# A nanobody against a bacterial coiled-coil protein

A tryptophan sits on the helical face of our target, a bacterial coiled-coil domain-containing protein, offering a broad aromatic ring among many charged side chains. We followed a nanobody at this site as a script introduced mutations, comparing each variant with the running best. All structures were computed, and every verdict on binding was a prediction from a modelled interface score, not a measurement.

Target: MSEKEAYEKKLQAQLDEWNSEIDKLKAKADKAEADAQLEYYQQIDALREKQEKSNQKLDELKSASDDAWKDLKTGIDSALDSLGRSLESAKSRFK

Starting nanobody: QVQLVESGGGLVQPGGSLRLSCAASGSLFQLSDMGWYRQAPGKQRELVAHIEKFGLTDYADSVKGRFTISRDNAKNTVYLQMNSLKPEDTAVYYCNEKDKRYDDDTGEPLEPIESWGQGTQVTVSS

Numbering runs sequentially along each chain, without an antibody scheme. At the start, the nanobody's CDR1 loop lay by target W18, R85 and E88. CDR2 reached target Y7, L11, K73 and L80, and CDR3 met D77, D81 and R85.

## L31->I + G55->N

This variant was predicted to impair binding. In CDR1, L31 had rested against target W18, G84 and R85, whereas isoleucine only grazed W18. N55 in CDR2 gained contact with target K10, but binder Y102 lost its hydrogen bond to target D77. Isoleucine branches nearer the backbone than leucine and may have fitted less well.

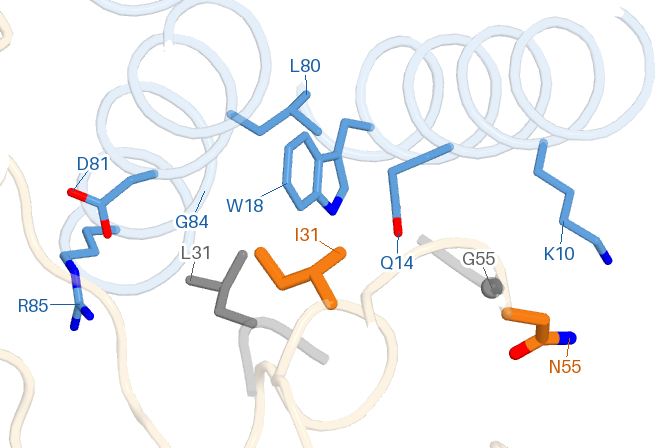
L31->I + G55->N near target K10, W18 and R85, with old side chains gray, new ones orange and target residues blue. The close-ups each come from a single predicted structure, whose polar contacts are dashed; the description keeps to bonds found in a majority of the models.

## Q30->Y + R101->K

The modelled interaction got stronger. Q30 had touched target W18 and hydrogen-bonded to E88. Tyrosine lay against Q14, W18 and E88 and hydrogen-bonded to the last two, its ring and hydroxyl plausibly suiting this partly aromatic, partly polar patch. Position 101 in CDR3 stayed marginal, brushing target D81 instead of R85. Both mutations entered the running best.

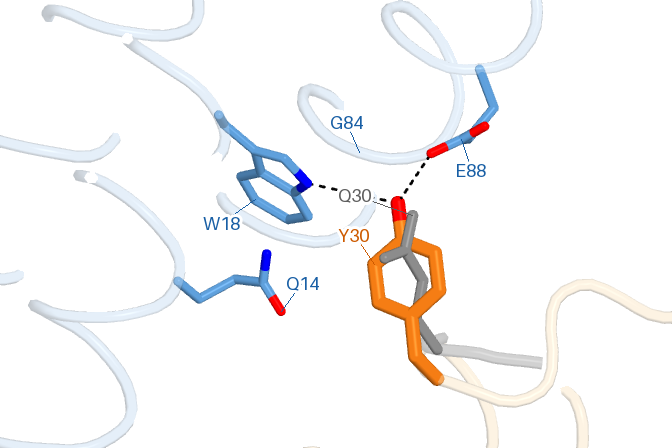
Q30->Y beside target Q14, W18 and E88.

## K53->R + F54->V

This CDR2 pair was inferior by the score. Arginine exchanged lysine's salt bridge to target D77 for one to D81. Valine kept Y7 and Q14 and picked up K10, but lost the target leucines L11 and L80, which phenylalanine had covered. That lost hydrophobic contact was a likely cost.

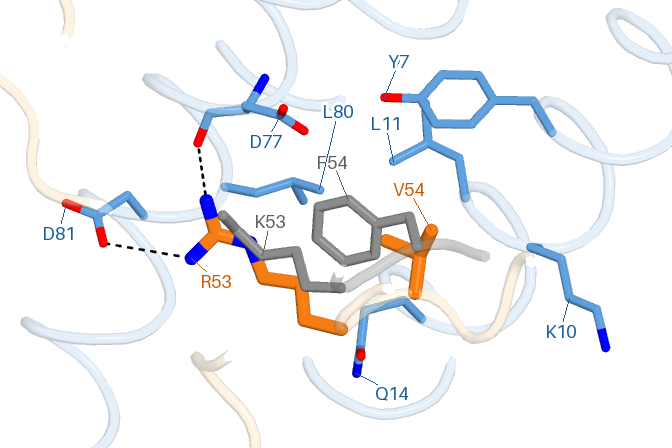
K53->R + F54->V among target L11, D77, L80 and D81.

## L28->Q + Y30->D + Y102->I

Predicted binding fell sharply, and the model could not place the nanobody reliably. L28 and Y30 had both touched target E88, while Y102 had engaged D77, S78 and D81. Removing both tyrosines and putting a carboxylate near E88 could each have hurt.

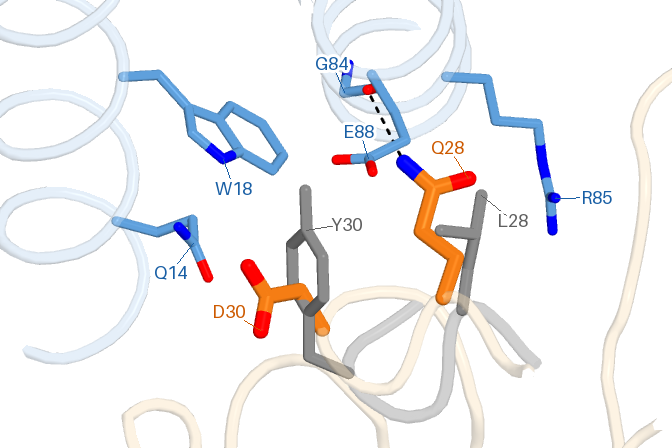
L28->Q + Y30->D with target W18, R85 and E88.

## L31->D + F54->L + G107->R

Here the modelled interaction weakened. Aspartate gave up L31's contacts and brought negative charge close to target D81. L54 kept both target leucines but traded Q14 for K10, and binder Y30 lost E88. In CDR3, where glycine had hardly reached the target, R107 hydrogen-bonded to S78 and formed a salt bridge with D81, apparently too little compensation.

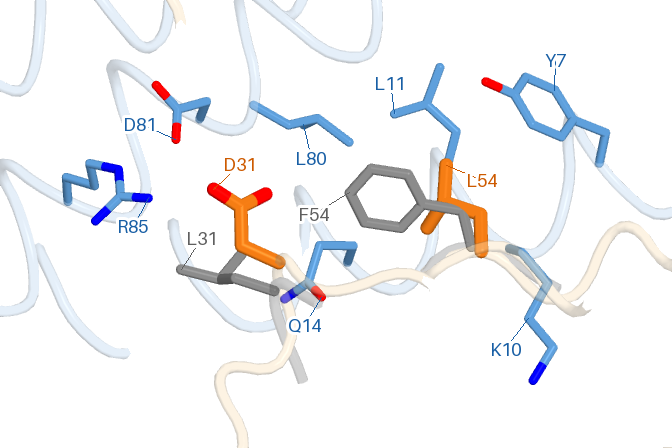
L31->D + F54->L near target L11, L80 and D81.

## Y30->V + D99->R

The score was essentially unchanged, and the running best stayed. Of tyrosine's partners, valine kept only target Q14, and R99 in CDR3 lost aspartate's salt bridge to target R85. Binder L28, L31 and F54 gained contacts with G84, L80 and K10, respectively, but others disappeared. The contacts did not readily explain the tie.

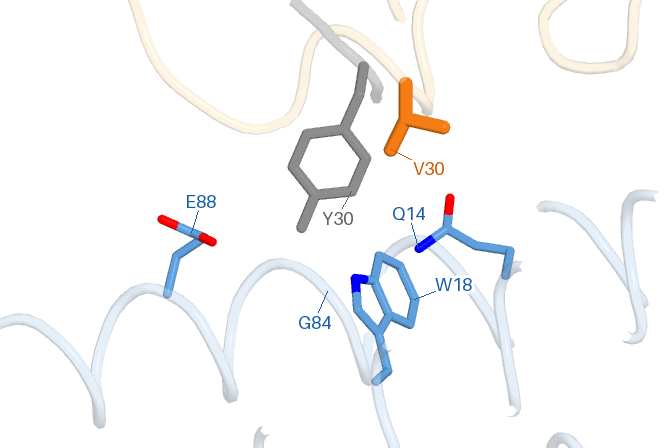
Y30->V opposite target Q14, W18 and E88.

## K53->L + D99->Y

These mutations were predicted to impair binding severely. Leucine dropped the salt bridge to target D77 and only skimmed L80. Y99 replaced the bridge to R85 with hydrogen bonds to D81 and R85. Binder K100 took over D77, but binder D104 approached the like-charged D81, so the charge pairing probably suffered overall.

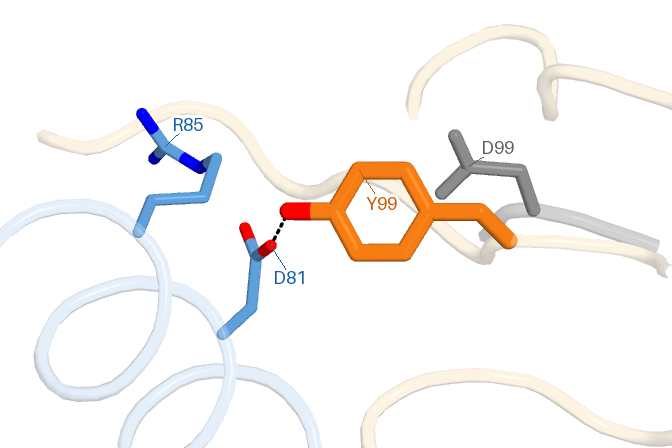
D99->Y beside target D81 and R85.

## L31->N + G55->S + D99->E

The variant was far inferior by the score, with no dependable binding geometry. It put a polar amide where leucine had met target W18, enlarged the glycine near K10 and lengthened the acid paired with R85. Their separate effects could not be read.

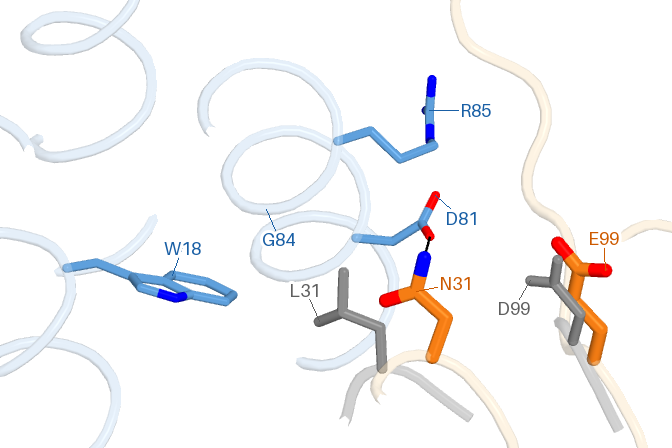
L31->N + D99->E with target W18, D81 and R85.

## L31->S + F54->L + L56->I

The modelled interaction became much weaker. Serine left target W18 and only brushed D81 and R85. L54 retained phenylalanine's partners, but its CDR2 neighbour L56, which had spanned target E3, Y7, W69 and K73, kept only Y7 as isoleucine. That pointed to positions 31 and 56 as the likelier culprits.

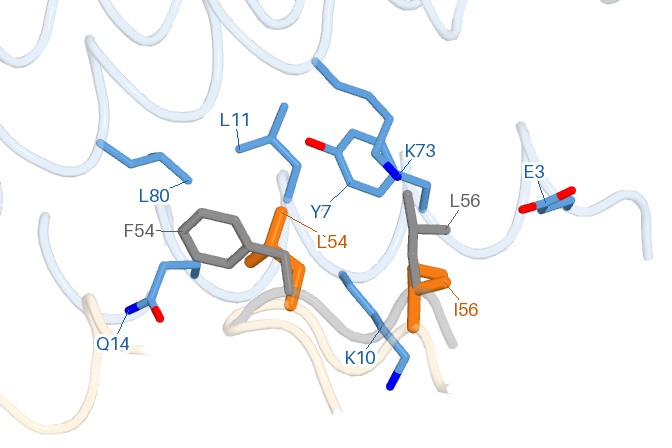
F54->L + L56->I among target Y7, L11, K73 and L80.

## L31->V + L56->V

A large loss of binding was predicted. V31 touched target D77 in place of W18, G84 and R85, and V56 kept only E3. The salt bridges from binder K53 and D99 also broke, although K100 formed one with D77. Valine preserved hydrophobicity but seemingly lacked leucine's reach.

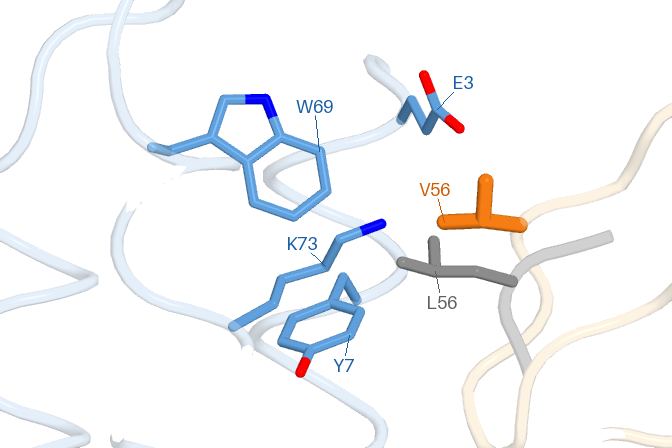
L56->V facing target E3, Y7, W69 and K73.

## K53->Y + K100->W

By the score, this pair was greatly inferior, and no trustworthy complex emerged. K53 had paired with target D77, and K100 had hovered near D77, D81 and R85. Bulky neutral rings probably made poor substitutes for positive charges beside those aspartates.

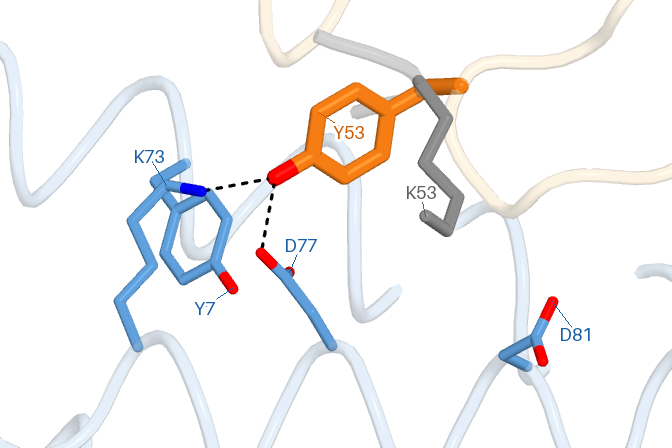
K53->Y with target K73, D77 and D81.

## K53->R + K98->E

This combination was predicted to improve binding. Lysine had bridged to target D77 alone; arginine's broad guanidinium group reached both D77 and D81 and hydrogen-bonded to the D77 backbone, despite the nearby positive R85. Position 98 in CDR3 had no lasting target contact in either form. Binder K100 and G107 added backbone hydrogen bonds to R85 and S78.

Arginine had earlier bridged only to D81, alongside F54->V, so its value seemed to depend on context. Both mutations were carried forward.

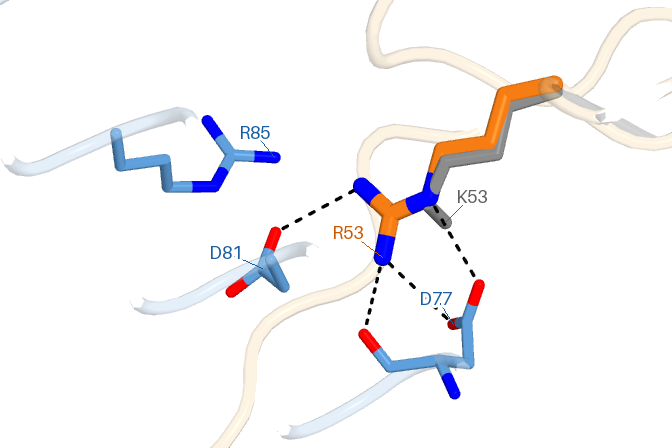
K53->R beside target D77, D81 and R85.

## E52->D + L56->N + D104->S

The modelled interaction weakened drastically, leaving the nanobody's placement uncertain. E52 in CDR2 had formed a salt bridge with target K73, L56 had lain against Y7 and W69, and D104 had merely skirted S82. A shorter acid and a polar replacement for leucine may have loosened that end of the interface.

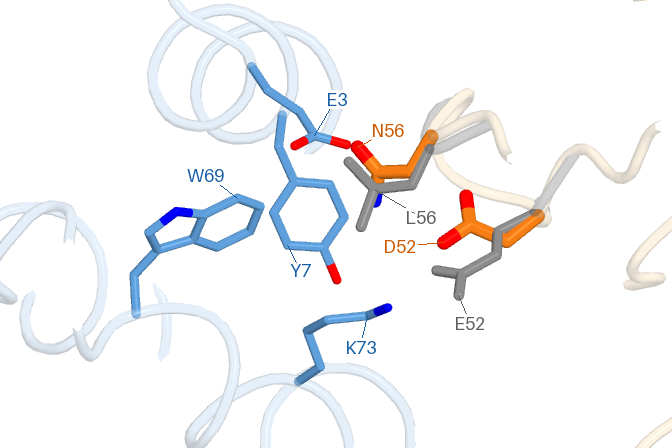
E52->D + L56->N laid onto the earlier design's pose, with target Y7, W69 and K73.

## L28->I + T57->I + K101->R

This variant was superior by the score. I28 touched target E88 as leucine had. I57 lost threonine's faint contact with E3, and R101 made no stable contact, ending lysine's closeness to the like-charged R85. Binder P109 gained contact with target T74, and L31 with G84, while K100 lost its backbone hydrogen bond. Relieved repulsion or subtle loop adjustments may have helped, but the contacts gave no clear answer. All three mutations joined the running best.

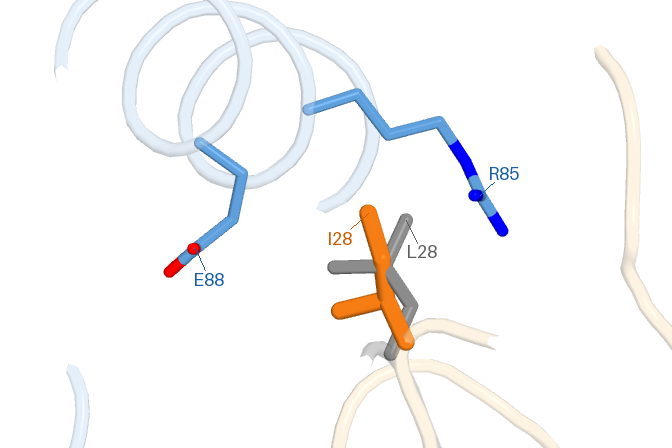
L28->I near target R85 and E88.

## Y30->H + E52->S

Binding was predicted to suffer heavily, and the model settled on no credible arrangement. Histidine offered a shorter ring where tyrosine had linked target W18 and E88, and serine could not keep the salt bridge to K73. Either might have been responsible.

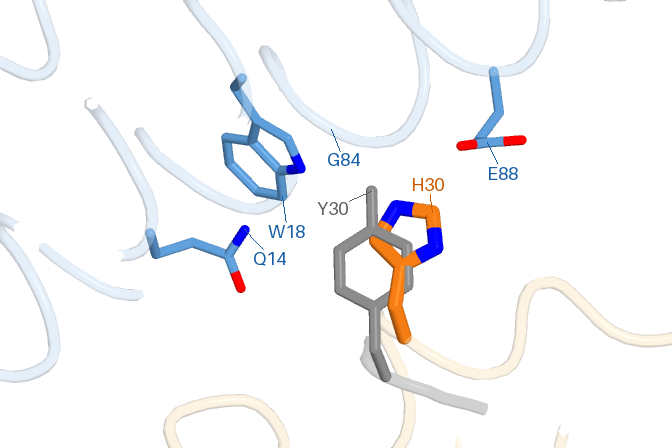
Y30->H with target Q14, W18 and E88.

## Y30->L + P109->Q

The result was a much weaker modelled interaction. Leucine still met target W18 but lost Q14, E88 and tyrosine's hydrogen bonds. Q109 in CDR3 let go of T74, and binder R53 exchanged its D77 salt bridge for a backbone hydrogen bond. The damage could have come from either loop.

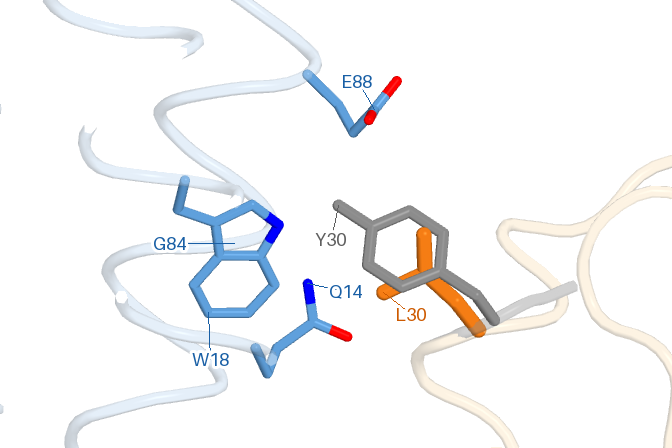
Y30->L beside target Q14, W18 and E88.

## I28->L + Y30->Q

Restoring these starting residues was predicted to impair binding greatly. Position 28 still touched target E88, but glutamine only grazed Q14, W18 and E88. This supported the inference that tyrosine had driven the earlier gain, although it was never changed alone.

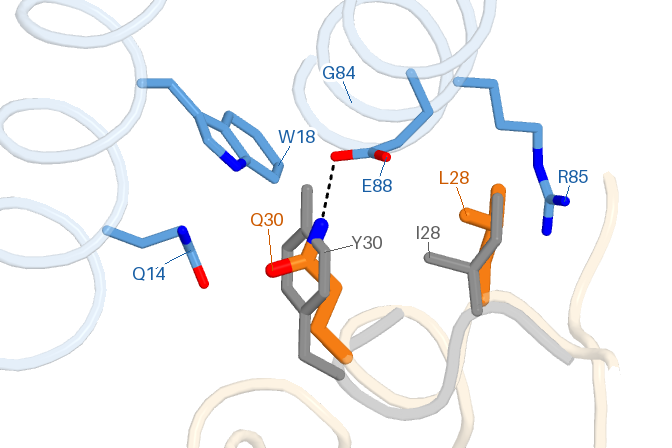
I28->L + Y30->Q near target Q14, W18 and E88.

## I28->L + Y30->S + E98->K

This variant proved far inferior by the score. L28 kept target E88 and position 98 remained out of contact, but serine held none of tyrosine's partners, and binder P109 lost T74. A hydroxyl on so short a side chain apparently could not span the patch.

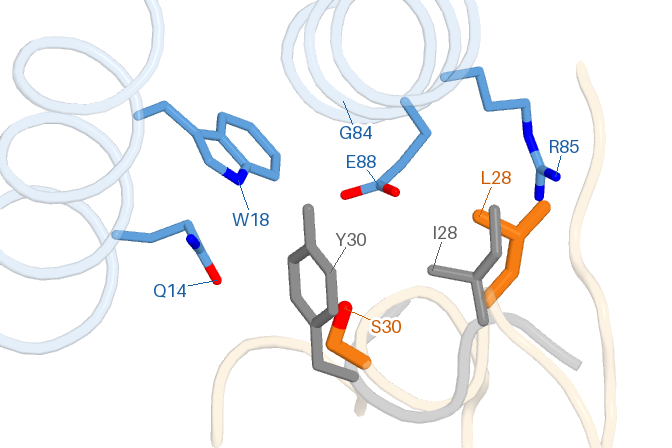
I28->L + Y30->S opposite target Q14, W18 and E88.

## The final design

The overall best came from L28->I + T57->I + K101->R. It was far superior to the start by the score, with a confidently predicted interface. Position 101 had returned to arginine, leaving L28->I + Q30->Y + K53->R + T57->I + K98->E as the net change.

Final nanobody: QVQLVESGGGLVQPGGSLRLSCAASGSIFYLSDMGWYRQAPGKQRELVAHIERFGLIDYADSVKGRFTISRDNAKNTVYLQMNSLKPEDTAVYYCNEEDKRYDDDTGEPLEPIESWGQGTQVTVSS

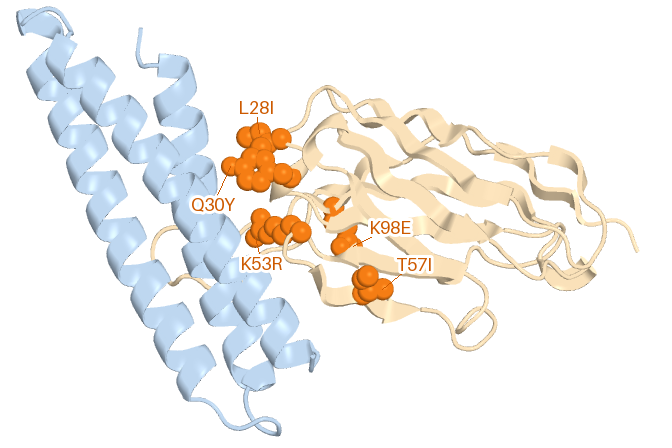
The whole final complex, with the target pale blue, the nanobody pale orange and side chains that differ from the start as orange spheres.

## What the target wants

Because mutations came in groups, these preferences remain inferences. In CDR1, the predictions favored tyrosine at binder position 30, reaching target Q14, W18 and E88, and leucine at 31, against W18, G84 and R85. In CDR2, they favored phenylalanine at 54 over target Y7, L11 and L80, and leucine at 56 against Y7 and W69.

Among the charges, they favored binder E52 opposite target K73 and a positive residue at 53, best an arginine reaching both D77 and D81. Binder K100 and Y102 also engaged D77, and P109 met T74. I28, I57 and E98 accompanied gains without a clear role in them.

The predictions discouraged polar or beta-branched replacements at 31 and 56, neutral residues at 53, and acids close to target D81. Smaller residues at 30 generally fared badly, with valine alongside D99->R the exception. Overall, the models favored hydrophobic side chains shaped to the target's aromatic residues and leucines, with complementary charges between them.